The target is a protein from the Pseudomonas prophage PssSM-02, or possibly one domain of it: MDDLIQGLDGPRTAQQELFYDLEDAAAVIGWSVVELTAMAASGRTPDEAVTLMKICALLAAQQEKIGAYANEAKDKRIVRI

The starting binder is a nanobody (VHH) of 118 residues: QVQLVEYGGGSVQAGGYLRLSCVASGSIDSILVPGWYRQAPGKERELVASIVTKNLTVYADSVKGRFTISRDNAKNTVYLQMNSLKPEDTAVYYCAADSDVFSPTVYWGQGTQVTVSS

The predicted pose of the binder on its target:
Amino acid sequence: MDDLIQGLDGPRTAQQELFYDLEDAAAVIGWSVVELTAMAASGRTPDEAVTLMKICALLAAQQEKIGAYANEAKDKRIVRI
Amino acid sequence: QVQLVEYGGGSVQAGGYLRLSCVASGSIDSILVPGWYRQAPGKERELVASIVTKNLTVYADSVKGRFTISRDNAKNTVYLQMNSLKPEDTAVYYCAADSDVFSPTVYWGQGTQVTVSS
Repeated sequence: MDDLIQGLDGPRTAQQELFYDLEDAAAVIGWSVVELTAMAASGRTPDEAVTLMKICALLAAQQEKIGAYANEAKDKRIVRI
Repeated sequence: QVQLVEYGGGSVQAGGYLRLSCVASGSIDSILVPGWYRQAPGKERELVASIVTKNLTVYADSVKGRFTISRDNAKNTVYLQMNSLKPEDTAVYYCAADSDVFSPTVYWGQGTQVTVSS
């Protein structure tokens, strides 16, 4: 058995803690994109809508990157020196 | 500099369809958040649809399910397929896009008239 069983009832490993932190950050970003795109879709001037959508594009790119790092942490491929 | 030119406007009966094209030209590597906006007589210009990322599009509630935005990167062209057209869709339709993530510069086309008669 691996660290997952111990993580249910015991302290997390550094890799498990990193994975969960990255997943949480990605989730916050994902929620923010949903809310910001909804704001852009209604009641905004064109300039405001473009600005919101550019922010969403940037956030989505970071979410994708963070998701890739979370997978590396899940697979224990990240090493702190 | 970026130039945007809209094509495909015209007059159509209610329930009909039109496809708009927005062709981008100029010295940019990519078009950011390309979108369609419209302005009906006496109203403010409003968002219709925009491509935010390859996996994320935004539509105004009034057009969801009837309009579809798409792009062809090889042709630097953004399309708006408008189905089930209503008289309320009558407006000048504008293409807009940005060329730089950190610049507040938005480029606009000259617009194309869409008229939907009862």

Numbering is sequential along each chain, with no antibody scheme applied, and residues belong to the binder unless assigned to the target. All structures and binding effects described here come from computation, not experiment.

The site is helical and largely nonpolar. Target M53 lies against binder V33, L47, S50 and V52, while the adjacent target K54 forms a salt bridge with D98 and backbone hydrogen bonds with D100, V101 and S103 of CDR3. Framework residues Y37, R45 and W108 gather around target P46.

## Mutant 1: L56I/V101P

L56 in CDR2 rests on target T37, and V101 touches target L58 in addition to its bond with target K54. The predicted affinity conferred by L56I/V101P exceeds that of the starting design, and the mutant becomes the baseline. I56 only grazes target V33, T37 and A60, while P101 keeps target L58 but loses the hydrogen bond. These contacts do not explain the gain, although proline may usefully stiffen CDR3.

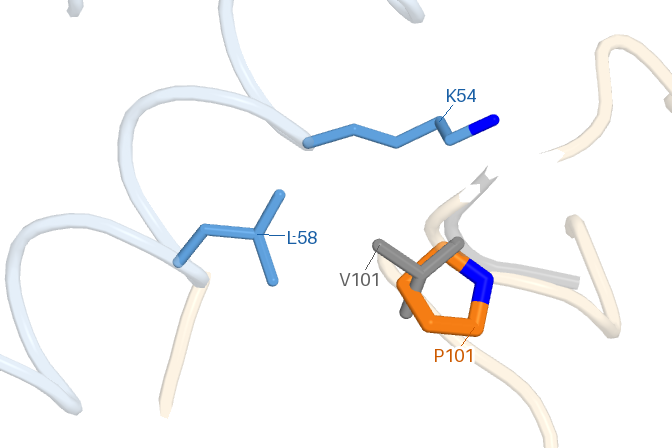
V101P beside target K54 and L58, with the old side chain in gray, the new in orange and target residues in blue. Throughout, dashed lines are the polar contacts of just the one model drawn; the description keeps to bonds found in a majority of the models.

## Mutant 2: V33W/S50R/I56Q

Binder V33 in CDR1 contacts target M53 and K54, S50 in CDR2 meets the same methionine, and I56 is peripheral. According to the structural model, V33W/S50R/I56Q greatly decreases binding. No reliable pose emerges, plausibly because tryptophan and arginine are too large for the space around target M53.

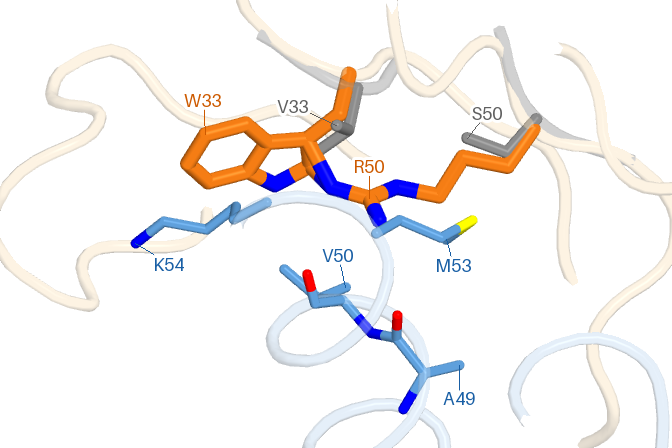
V33W and S50R superimposed on the baseline pose, with target A49, V50, M53 and K54.

## Mutant 3: I31L/S103T

I31 in CDR1 has no persistent target contact, whereas S103 makes a backbone hydrogen bond to target K54. Following I31L/S103T, the nanobody is expected to bind more tightly, and both substitutions enter the baseline. L31 remains off the interface and T103 keeps the bond, so the contacts reveal neither a cause nor which substitution matters.

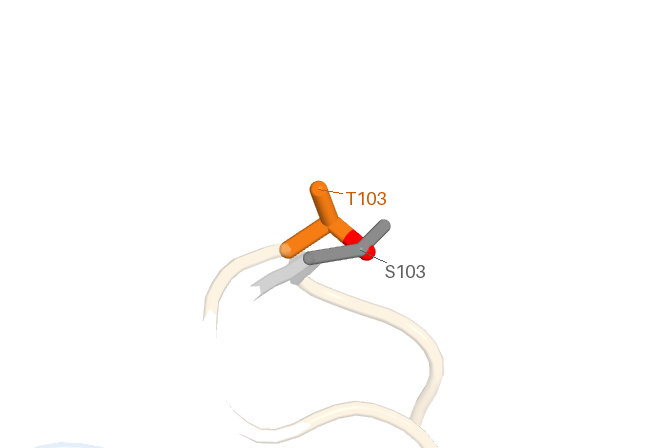
S103T, with no target residue near enough to be drawn.

## Mutant 4: L32V/F102Y

L32 in CDR1 does not steadily engage the target, while F102 in CDR3 lies against target L58. For L32V/F102Y, the model expects binding to fall, and the baseline stands. V32 brushes target K54, and Y102 retains target L58. With no contact lost, one possibility is that the shorter valine supports CDR1 less well.

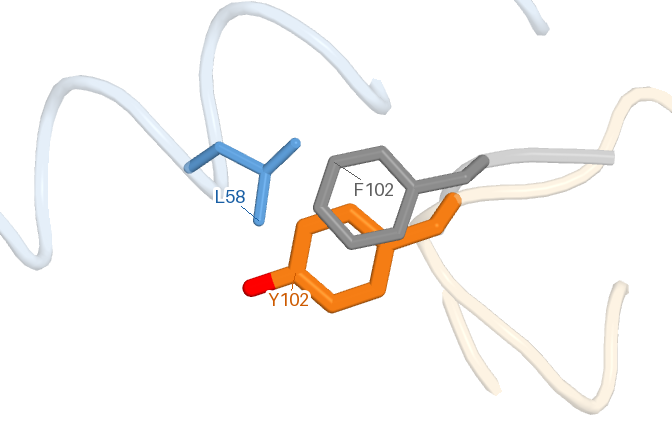
F102Y beside target L58.

## Mutant 5: S50N/I56K/V58F

Within CDR2, S50 meets target M53, I56 skims target V33, T37 and A60, and V58 sits against target T37, A41 and M53. In the prediction, S50N/I56K/V58F looks like a far worse binder than the baseline. It cannot be placed confidently on the target. Enlarging two neighbors of target M53 may crowd the interface, and the new lysine would bring charge to a mostly nonpolar patch.

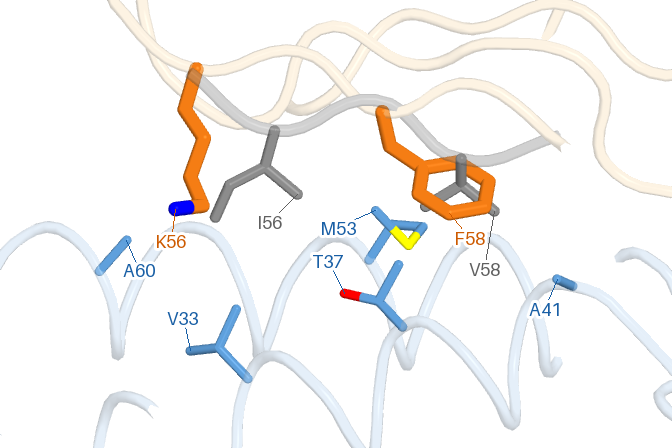
V58F and I56K with target V33, T37, A41, M53 and A60.

## Mutant 6: T53L/P101E

T53 in CDR2 contacts target A57, and P101 contacts target L58. Following T53L/P101E, the modelled complex shows severely impaired binding. L53 moves onto target A60, while E101 only brushes target K54 and L58. Leucine may fit less snugly than threonine, and glutamate gives up the rigidity of proline without forming a salt bridge.

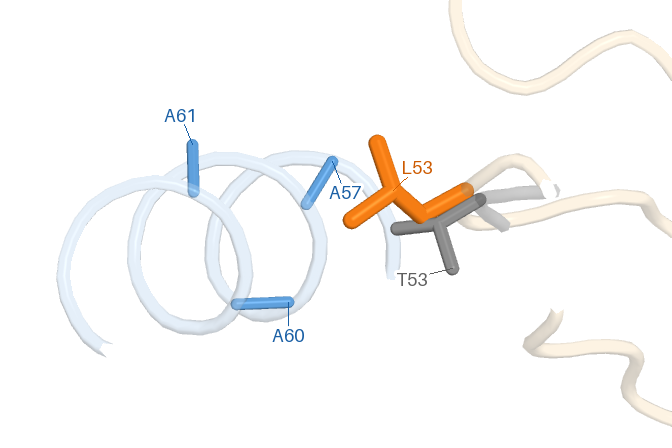
T53L with target A57, A60 and A61.

## Mutant 7: S50H/D98T

S50 adjoins target M53, and D98 pairs with the charge of target K54. The computed affinity conferred by S50H/D98T trails that of the baseline by a wide margin. Both new residues touch the same partners, but the salt bridge is gone. Y37 gains target A49 and V50, whereas L47 loses target M53, T53 loses target A57, and D100 loses its bond to target K54. The missing charge and a shifted fit probably both contribute.

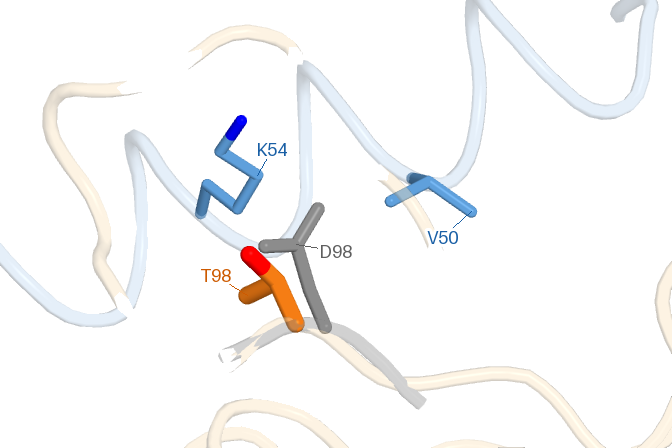
D98T with target V50 and K54.

## Mutant 8: L32V/F102Y/T105S

This mutant repeats mutant 4 and adds a substitution at T105 in CDR3. Of the three original residues, only F102 has a steady partner, target L58. According to the structural model, L32V/F102Y/T105S leaves binding essentially unaffected, and the baseline is retained. V32 again grazes target K54, Y102 keeps target L58, and S105 makes no lasting contact. T105S appears to offset the cost of the other pair, perhaps through loop conformation.

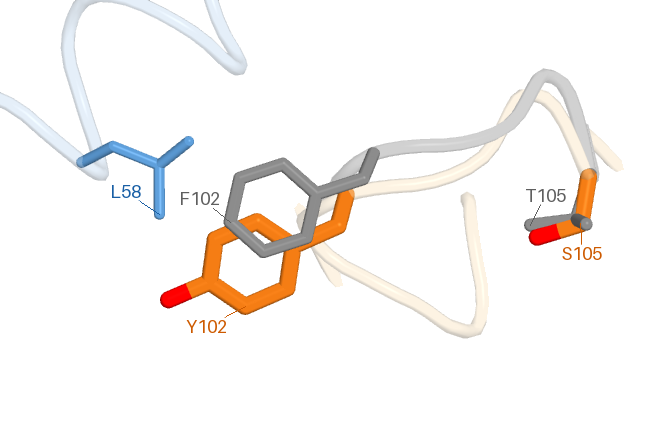
F102Y and T105S with target L58.

## Mutant 9: T53L/P104E

T53 rests on target A57, and P104 in CDR3 lightly touches target K54. Following T53L/P104E, the nanobody is predicted to bind less tightly. L53 again shifts to target A60, and E104 just reaches target T51. The loss is milder than in mutant 6, which shares T53L, suggesting that glutamate costs more at position 101 than at 104.

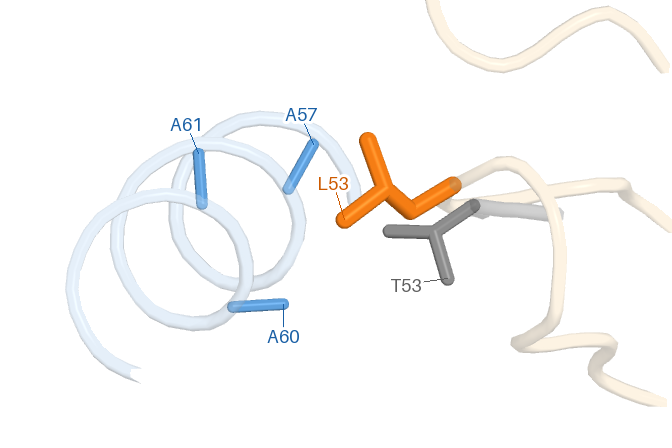
T53L beside target A57, A60 and A61.

## Mutant 10: T53G/T57I/F102Y

T53 and F102 contact target A57 and L58, respectively, while T57 in CDR2 has no stable partner. For T53G/T57I/F102Y, the model expects binding to fall. Y102 preserves its contact, but neither G53 nor I57 engages the target. Removing the side chain at position 53 is a plausible cause, although it is not isolated here.

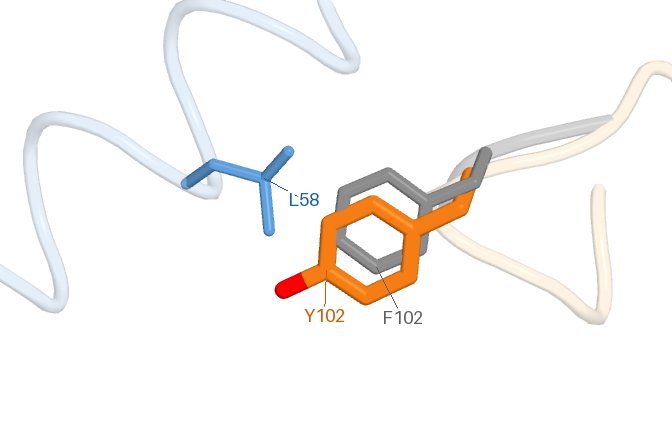
F102Y next to target L58.

## Mutant 11: S50P/D98L

S50 lies against target M53, and D98 supplies the salt bridge to target K54. As modelled, S50P/D98L looks like a much worse binder than the baseline. P50 touches target T37 and M53, and L98 meets target K54 without balancing its charge. Binder V33 trades target K54 for A57, and L47 gains target A40 and A41, while Y37 loses target P46 and V52 loses target A57. As in mutant 7, new nonpolar contacts seem unable to compensate for a disrupted core.

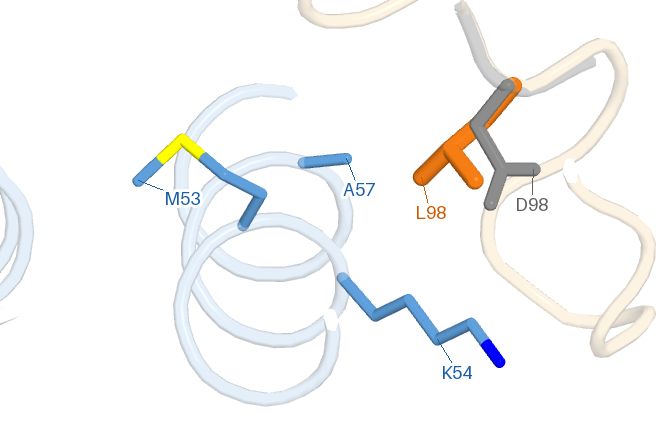
D98L with target M53, K54 and A57, the earlier binder superimposed on the new pose.

## Mutant 12: V33K/F102L

Binder V33 sits against target M53 and K54, and F102 against target L58. Following V33K/F102L, the computed complex shows sharply impaired binding. No dependable pose is found. A long, positive side chain beside target K54 could cause both crowding and repulsion, although loss of the aromatic ring may also matter.

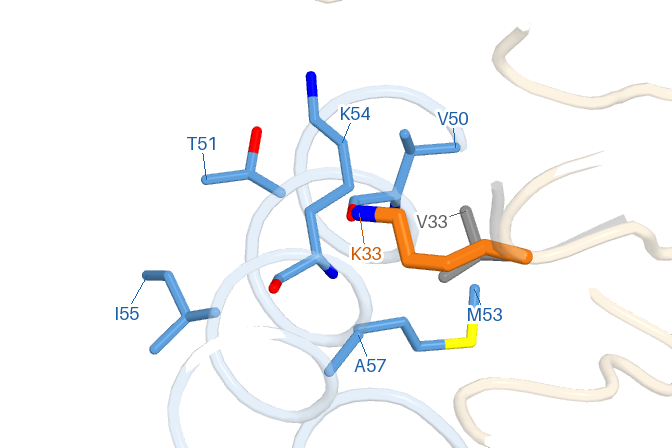
V33K overlaid on the baseline pose, with target V50, T51, M53, K54, I55 and A57.

## Mutant 13: S50R/V58I/Y59R

S50 and V58 share target M53, V58 also meets target T37 and A41, and Y59 in CDR2 grazes that alanine. The predicted affinity conferred by S50R/V58I/Y59R falls far below that of the baseline. The pose is too uncertain to assign contacts. S50R recurs from mutant 2, consistent with a poor fit for a bulky charge beside the methionine.

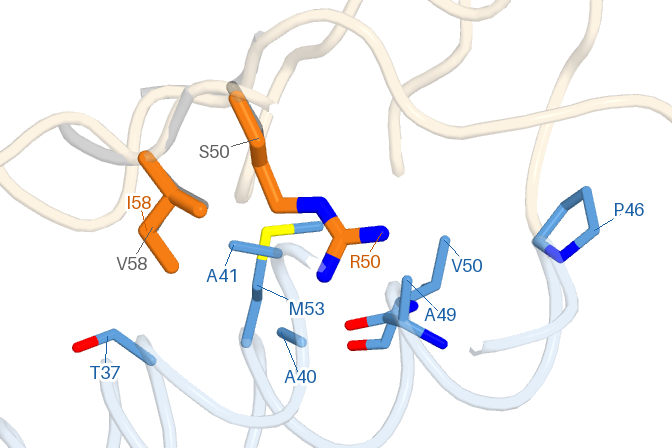
V58I and S50R overlaid on the baseline pose, with target residues including T37, A41 and M53.

## Mutant 14: S50T/I56V/D98Y

S50 contacts target M53, I56 skims the edge of the site, and D98 pairs with target K54. According to the structural model, S50T/I56V/D98Y strongly decreases binding. The binder finds no convincing placement. Because the first two substitutions are conservative, the likeliest cause is the exchange of aspartate for a large, neutral ring, though position 50 may be sensitive even to threonine.

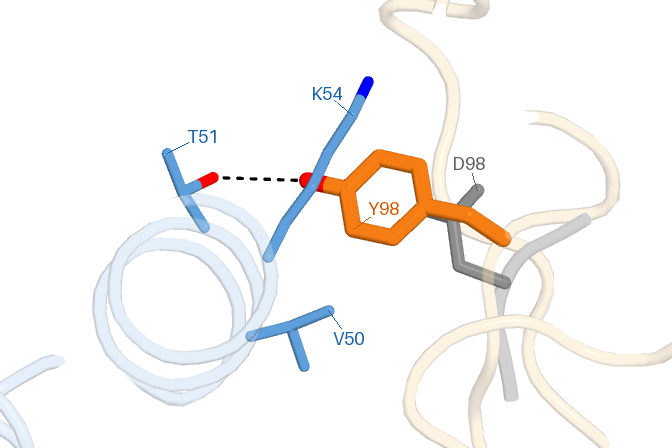
D98Y with target V50, T51 and K54.

## Mutant 15: T53P/P101L

T53 and P101 lie on the neighboring target residues A57 and L58. Following T53P/P101L, the nanobody is expected to bind far less tightly. P53 keeps target A57, and L101 spreads across target K54, A57 and L58. Elsewhere, I56 settles onto target V33, L47 exchanges target M53 for A49, and V52 loses target C56. Adding one proline and removing another may reshape both loops at the expense of central packing.

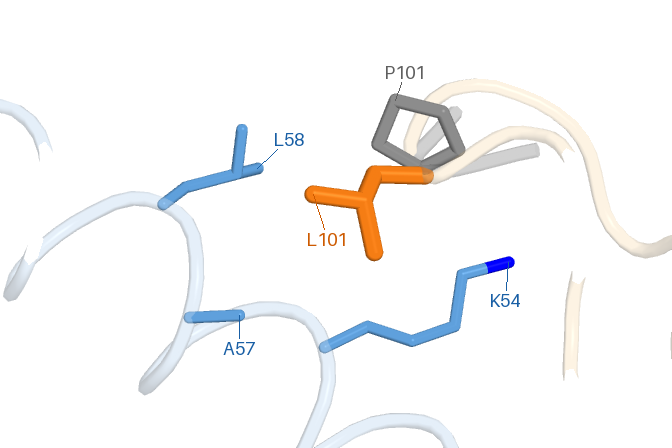
P101L with target K54, A57 and L58.

## Mutant 16: D29S/F102Y/P104S

D29 in CDR1 has no steady contact, F102 rests on target L58, and P104 brushes target K54. For D29S/F102Y/P104S, the model expects binding to rise, and all three substitutions are kept. Each new residue repeats the contact pattern of its predecessor, while P101 loses target L58, so the contacts leave the gain unexplained. F102Y also appears in mutants 4, 8 and 10, none of which improves, suggesting a role for one or both serines.

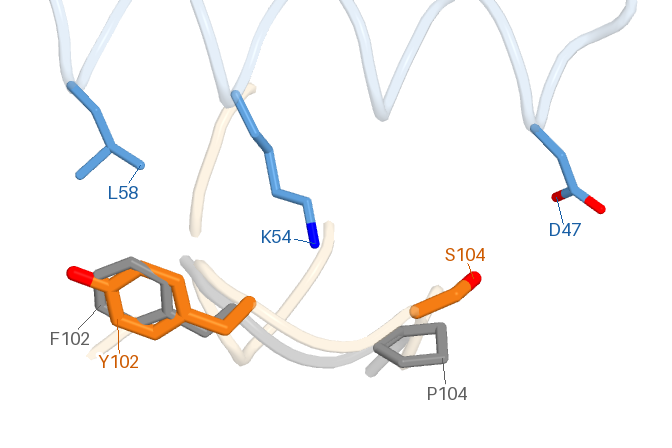
F102Y and P104S with target D47, K54 and L58.

## The resulting design and the preferences of the site

Mutant 16 is the best design overall: QVQLVEYGGGSVQAGGYLRLSCVASGSISSLLVPGWYRQAPGKERELVASIVTKNITVYADSVKGRFTISRDNAKNTVYLQMNSLKPEDTAVYYCAADSDPYTSTVYWGQGTQVTVSS

It carries D29S/I31L/L56I/V101P/F102Y/S103T/P104S and is predicted to bind far better than the starting nanobody, with moderate confidence in the modelled interface.

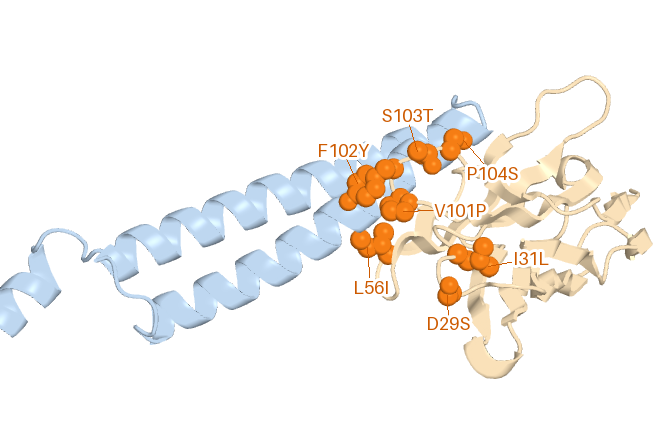
The final complex, with the target in pale blue, the binder in pale orange and side chains that differ from the start as orange spheres.

The predictions favor a binder organized around target M53 and K54. The methionine is best served by aliphatic side chains at binder V33, L47, V52 and V58, together with the small S50. The lysine calls for an acidic partner, D98, supported by backbone hydrogen bonds from D100 and T103. Around this core, the compact T53 meets target A57, the aromatic Y102 covers target L58, V106 contacts target V50, and the large framework side chains Y37, R45 and W108 surround target P46.

Because substitutions come in groups, rules for single positions remain inferences. Even so, every mutant that alters binder V33, S50, T53, V58 or D98 is predicted to bind more weakly. The predictions disfavor bulk or positive charge at positions 33 and 50 and removal of the carboxylate at 98. They favor keeping that core intact and making modest, uncharged substitutions in the surrounding loops.